Substitutions in a nanobody directed at a bacterial UPF0102 protein

The target was the bacterial UPF0102 protein H7097_01055, or possibly one domain of it. Residues are numbered sequentially along each chain, without an antibody numbering scheme.

Target sequence: MTTFTIGRQAEKVAAEYLRAKGYEILEQNYRTRFCEIDIIARKNKFLYFTEVKYRRSDAQGGGLEYITSKKLKQMAFAANTWLQERPAPRGYYLAAIEVGGSAFTVRNFIESLTI

Starting nanobody sequence: QVQLQESGGGLVQAGGSLRLSCAASGSSLSLRSVGWYRQAPGKEREFVAGIRLLDYTNYADSVKGRFTISRDNAKNTVYLQMNSLKPEDTAVYYCAVLRLVGGNLKELDDDDYAYWGQGTQVTVSS

The two are predicted to dock like this:
Amino acid sequence: MTTFTIGRQAEKVAAEYLRAKGYEILEQNYRTRFCEIDIIARKNKFLYFTEVKYRRSDAQGGGLEYITSKKLKQMAFAANTWLQERPAPRGYYLAAIEVGGSAFTVRNFIESLTI
Amino acid sequence: QVQLQESGGGLVQAGGSLRLSCAASGSSLSLRSVGWYRQAPGKEREFVAGIRLLDYTNYADSVKGRFTISRDNAKNTVYLQMNSLKPEDTAVYYCAVLRLVGGNLKELDDDDYAYWGQGTQVTVSS
Repeated sequence: MTTFTIGRQAEKVAAEYLRAKGYEILEQNYRTRFCEIDIIARKNKFLYFTEVKYRRSDAQGGGLEYITSKKLKQMAFAANTWLQERPAPRGYYLAAIEVGGSAFTVRNFIESLTI
Repeated sequence: QVQLQESGGGLVQAGGSLRLSCAASGSSLSLRSVGWYRQAPGKEREFVAGIRLLDYTNYADSVKGRFTISRDNAKNTVYLQMNSLKPEDTAVYYCAVLRLVGGNLKELDDDDYAYWGQGTQVTVSS
């Protein structure tokens, strides 16, 4: 399975997970020349700009902790780009989902990334 | 525990300037959304200015062009530079750290704020 196919499957699983948790998926794979967002979801009046990370290994509890300040800044840039010319939501978060293993299991979901 | 300490308030004549500071201990402000709010006697608390991740800023219409919010990550401090002050700017000014990255700051509930400062009085005499 290629890196591209693994990424698509991980994003599919992450979107299904979010729907099961009551999120509405607004958009997947948003891309511009300068940024991208894997999943944009909504629950109530809040938006969740979500990064999907795939990990092959079984390491628990460490999959999302190394999302760096650089990555958070990239996600914030992408979120603000998507929000241009749209009404401001009540609030928005930067989120992450770790999918892992050959079974593509959701191992962690952080609804609000902070450092 | 996280604490926010405002400073820099005081009495100033109309047309003057003040710089408010919001210094944090117990948590970094560098990747947090921080807002300045004010409450005049007999009025509801209102949004003044906010700074978010990547230093995106928002201002209330009443202060736009006169006030500037900024962040110094090395000092873990957010500032509000207030120029061309008017008597209508007289209020207690509060800083707050938000739970969220951004959004419609005038429609936030109490649960949307993580921490509040104690407030600092700004009085603008005519």

All structures and binding effects described here were predicted by computation, and none was measured.

The first round made L100P, E107D and D112E in the binder's CDR3. L100 had rested on target Y93, E107 had grazed target R90, and D112 had formed a salt bridge with that arginine. Carrying these substitutions, the modelled complex appeared far more stable than the starting one, and the variant became the reference. P100 lay against target F46, G91 and Y93, and binder L108 also reached F46. D107 still grazed R90, while E112 had no lasting contact. Proline may have stiffened the loop while fitting the aromatic surface, although its share of the gain was not isolated.

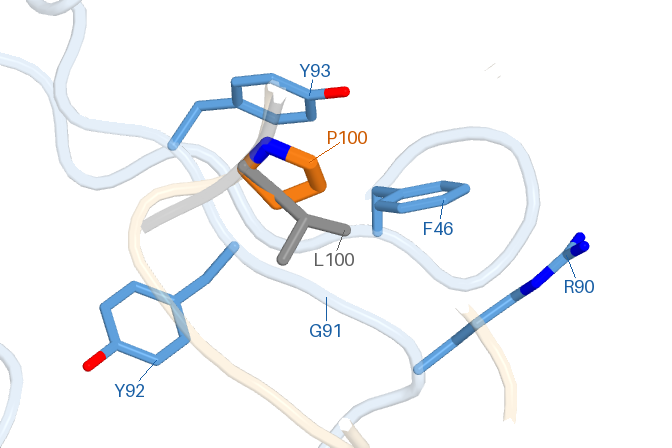
L100P beside target F46, G91 and Y93, with the old side chain gray, the new one orange and target residues blue. Only one of the repeated predictions is pictured each time, with dashes for its possible hydrogen bonds; only those that persist from model to model count as bonds in the text.

The second round combined R32K, N104D and A114D. Binder R32, in CDR1, had brushed target T114 and I115. In CDR3, N104 had leaned on target R90 and hydrogen-bonded, backbone to backbone, with P89 and R90, while A114 had no regular partner. Predicted affinity increased relative to the reference, and all three were carried forward. D104 kept only the bond to P89, and neither K32 nor D114 engaged the target steadily. The contacts did not explain the gain, though added negative charge might suit the neighborhood of R90.

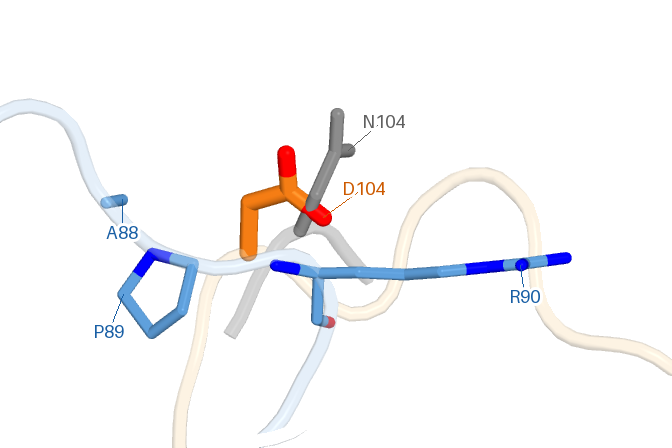
N104D near target A88, P89 and R90.

The third round tried Y56F, D109P and E112D. Binder Y56, in CDR2, had lain against target N80, D109 had been salt-bridged to target R90, and E112 had by now settled on target F46. By prediction, this variant might well bind about as tightly as the reference, which was retained. F56 left N80, P109 rested on F46 and R90, and D112 hydrogen-bonded to target Y93. The new contacts may have offset the lost ion pair.

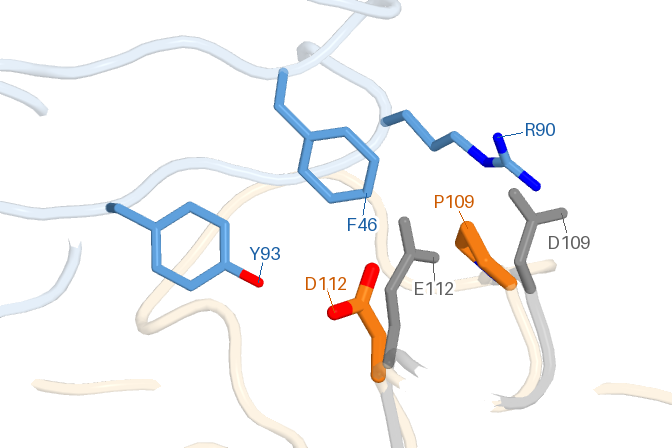
E112D and D109P with target F46, R90 and Y93.

The fourth round introduced L54I, Y56G and R99K. In CDR2, L54 had covered K73, A76 and F77 of a target helix and Y56 had touched N80, while R99 in CDR3 had lain against target Y93. The computed complex appeared less stable than the reference, and the substitutions were dropped. I54 contacted A76 and N80 instead, G56 touched nothing consistently, and K99 stayed on Y93. Binder L31 gained target K73, L53 lost target L72, and D109 switched its salt bridge from target R90 to K45. Isoleucine branches closer to the backbone than leucine and may have fitted the helix less well.

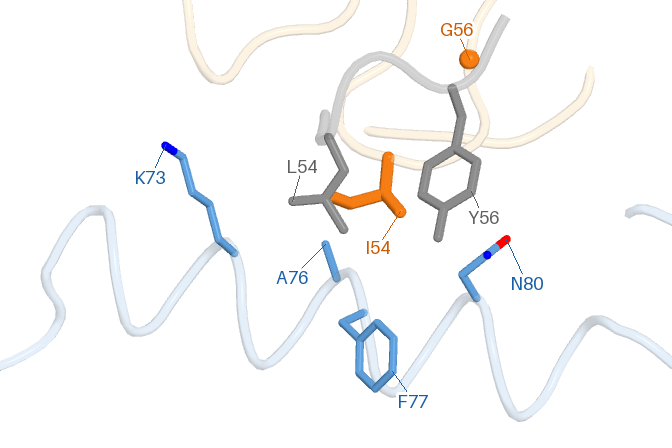
L54I and Y56G with target K73, A76, F77 and N80.

The fifth round paired L54I with R99H and L108I. The original binder residues had met the target helix, Y93, and F46 with R90, respectively. Predicted affinity fell sharply, and the reference stood. The variant could not be placed reliably on the target, so its contacts were unknown. Reshaping three packing side chains together may have been too disruptive, but none could be singled out.

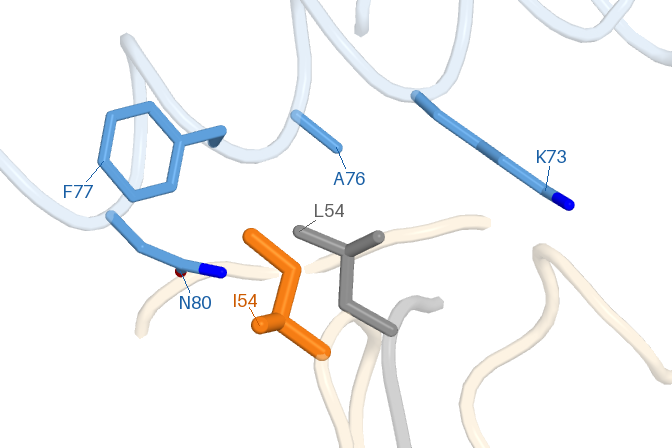
L54I beside target K73, A76, F77 and N80.

The sixth round made S28T at a CDR1 position with no persistent target contact. Taken alone, the substitution was expected to leave binding about as tight as in the reference, and it was not adopted. Threonine also stayed clear of the target, so its extra methyl group presumably had little to act on.

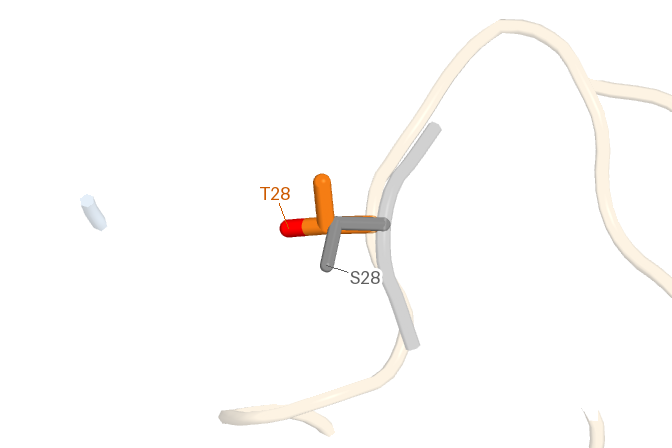
S28T, with no target residue near enough to be drawn.

The seventh round tested L105R in CDR3, where the leucine's main chain had hydrogen-bonded to that of target R90. With arginine there, the modelled complex appeared much less stable, and leucine was kept. The backbone bond survived, which pointed to the side chain. A positive charge close to R90 may have been repelled, or leucine may have helped shape the loop.

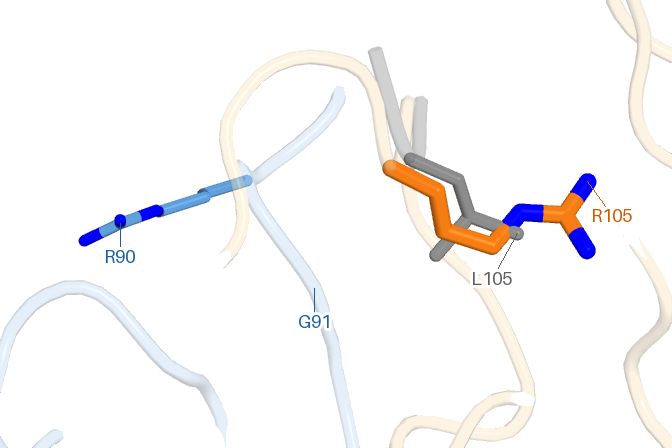
L105R next to target R90 and G91.

The eighth round brought together L31F, Y56I and G102R. Binder L31, in CDR1, had contacted target S69 and I115, Y56 had touched N80, and G102 in CDR3 had paired its backbone with target Y92. Computed affinity decreased greatly against the reference, and the variant was discarded. No dependable binding arrangement emerged. A long, charged residue in place of glycine could have disturbed the backbone pairing, though the other substitutions may have contributed.

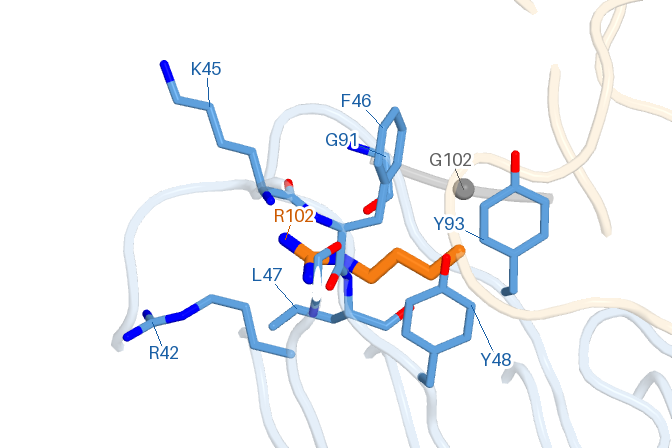
G102R, with the variant laid onto the earlier design's pose, among target residues including K45, F46, Y48 and Y93.

The ninth round made D104W, D107W and E112D in CDR3. D104 and D107 had used their backbones to hydrogen-bond with target P89 and R90, respectively, and E112 had rested on target F46. The prediction suggested looser binding than for the reference, which stayed in place. Only glancing contacts remained: W104 with target A88, P89 and R90, W107 with R90, and D112 with Y93. The bulky indoles apparently found no pocket, and they removed negative charge near the arginine.

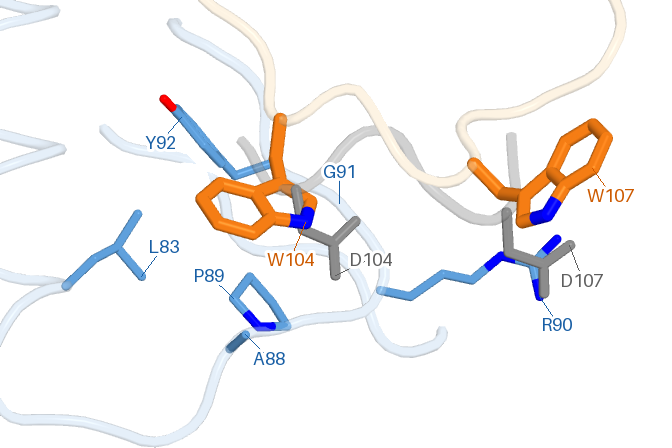
D104W and D107W near target A88, P89 and R90, with the old binder laid onto the new pose.

The tenth round combined P100V, V101L and D107N. Binder P100 had sat on target G91 and Y93. V101 had paired its backbone with target Y92 while contacting Y92, Y93 and L94, and D107 had bonded to R90. So substituted, the predicted complex appeared far less stable than the reference and was set aside. V100 touched F46, G91 and Y93, L101 lost only Y93, and N107 kept its bond. Elsewhere, however, binder L105 lost its backbone bond to R90 and L108 left F46. Giving up the rigid proline or the strand-favoring valine may have shifted the rest of the loop.

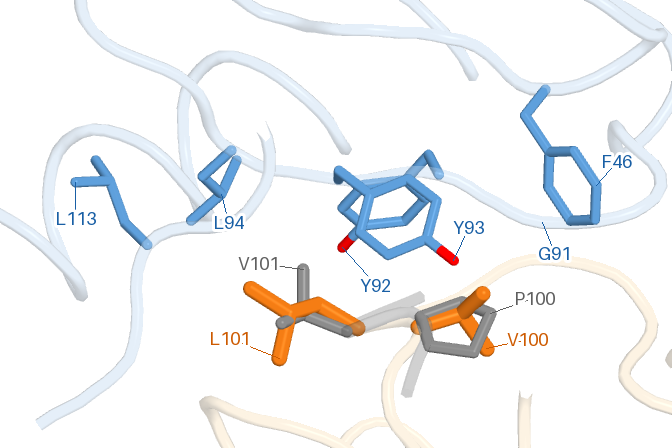
P100V and V101L against target F46, G91, Y92, Y93 and L94.

The eleventh round examined L108Y, at a CDR3 leucine that had nestled against target F46 and R90. Predicted affinity decreased, so the reference was unchanged. Y108 lay on R90 and hydrogen-bonded to its backbone, and binder D104 also gained contact with that arginine. But Y108 no longer met F46, and binder L105 lost its bond to R90. The new polar interaction probably did not repay the lost hydrophobic packing and backbone pairing.

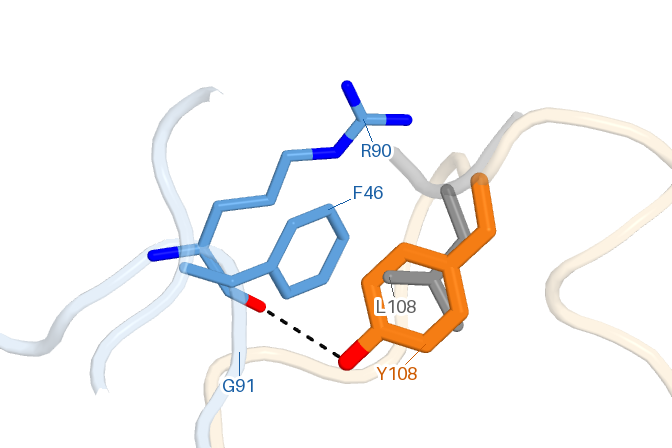
L108Y with target F46, R90 and G91.

The twelfth round tried L31F, L53T and G103L. Binder L31 had touched target S69 and I115, L53 in CDR2 had covered target L72 and A76, and G103 in CDR3 had skimmed target P89 through Y92. This variant was expected to bind far less tightly than the reference and was not kept. F31 met L72 and I115, T53 held only A76, and L103 reached target L83, A88, P89 and Y92. Binder E112 gained a salt bridge to R90, but P100 lost G91, V101 lost L94, and D104 lost its bond to P89. The added bulk at 103 may have pried the loop from its seat, while threonine offered the helix less nonpolar surface.

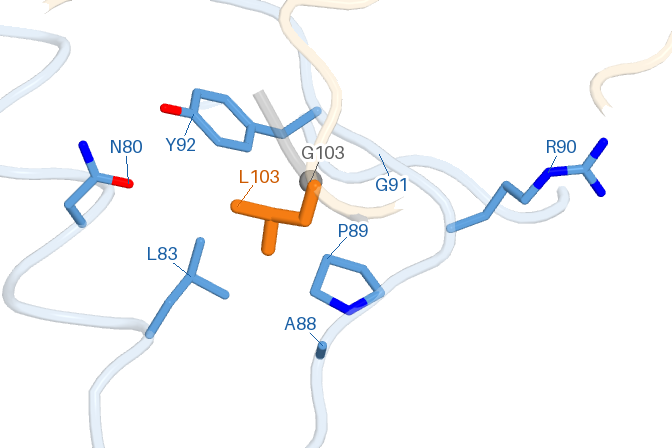
G103L among target L83, A88, P89 and Y92.

The thirteenth round made G102T alone, at the binder glycine whose backbone had bonded to target Y92. The computed complex appeared much less stable than the reference, and glycine was retained. As with the variant containing G102R, no credible pose was found. The position probably required either the small size of glycine or backbone angles that other residues adopt poorly.

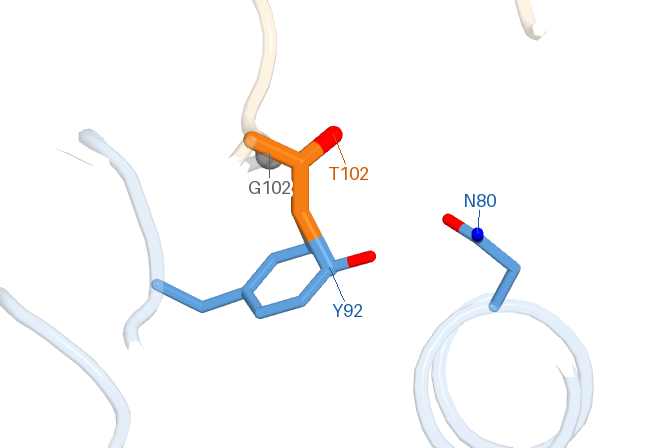
G102T near target N80 and Y92.

The fourteenth round tested Y56N, replacing the CDR2 tyrosine that had leaned on target N80. Predicted affinity increased, and the variant became the reference. N56 only brushed N80. Binder L31 and L53 both gained target K73, while L53 lost L72 and V101 lost Y93. A smaller polar residue may have let the binder settle differently on the helix. Whether size alone mattered was unclear, since glycine, isoleucine and phenylalanine had been tried only alongside other substitutions.

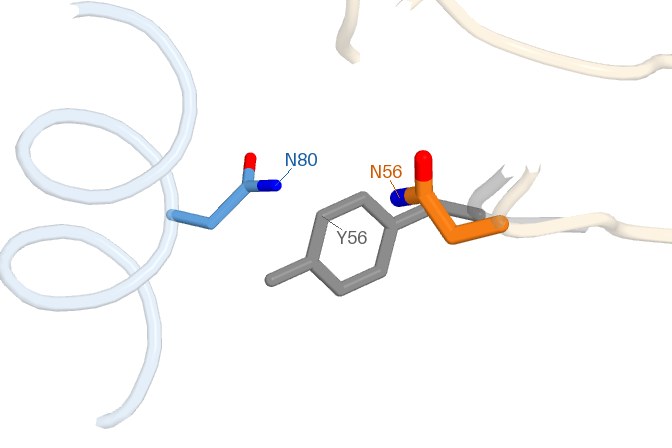
Y56N beside target N80.

The fifteenth round introduced R99Y, where the binder's arginine had lain against target Y93. Taken alone, this substitution was predicted to loosen binding greatly, and arginine was kept. The variant had no well-defined placement on the target. The variant containing R99H had behaved likewise, whereas lysine had preserved the Y93 contact, albeit in a poorer design. A long, flexible, positive side chain may therefore suit this site better than a ring.

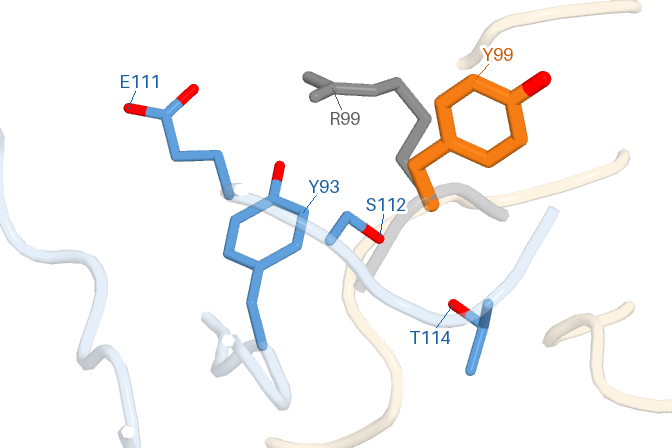
R99Y with target Y93, E111, S112 and T114.

The sixteenth round made D107E, restoring the starting residue at a CDR3 position whose backbone had bonded to target R90. The modelled complex appeared about as stable as the reference, which was retained. E107 made the same bond, so the length of the acidic side chain seemed to matter little.

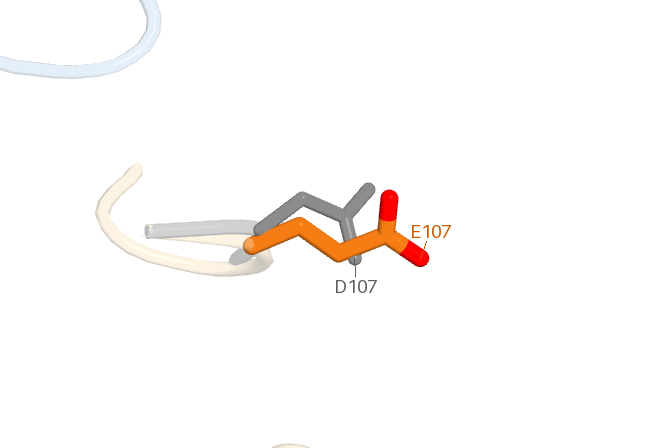
D107E, with no target residue close enough to be shown.

The best design overall came from the fourteenth round and carried R32K, Y56N, L100P, N104D, E107D, D112E and A114D. It was predicted to bind far better than the starting nanobody, with a confidently modelled interface.

Final nanobody sequence: QVQLQESGGGLVQAGGSLRLSCAASGSSLSLKSVGWYRQAPGKEREFVAGIRLLDNTNYADSVKGRFTISRDNAKNTVYLQMNSLKPEDTAVYYCAVLRPVGGDLKDLDDDEYDYWGQGTQVTVSS

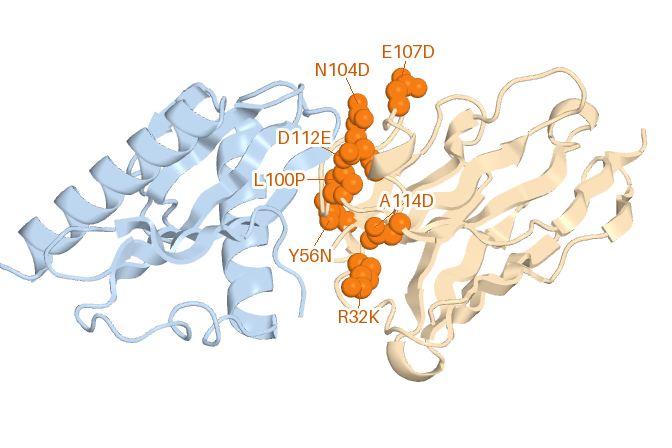
The final complex, with the target pale blue, the binder pale orange and side chains that differ from the start as orange spheres.

For this target, the predictions favor a CDR3 that pairs its backbone with target P89, R90 and Y92, through binder D104, L105, G102 and V101. Around that pairing they favor compact nonpolar residues: P100 on target F46, G91 and Y93, V101 on Y92 and L94, and L108 on F46 and R90. Binder R99 lies against target Y93, and E112 reaches both Y93 and F46. Acidic residues suit the surroundings of target R90, with either acid serving at binder 107, although the D109 salt bridge seemed replaceable. On the target helix, the preferred arrangement has binder leucines 31, 53 and 54 covering S69, K73, A76 and F77, with asparagine at 56 near N80.

The predictions argue most clearly against replacing binder G102, placing arginine at 105, or putting tyrosine at 99 or 108. Bulk at 103, 104 and 107 and replacements of the helix-facing leucines also look unfavorable, though these were tested only in combination. Added side-chain contacts did not appear to compensate when the loop's backbone pairing was disturbed.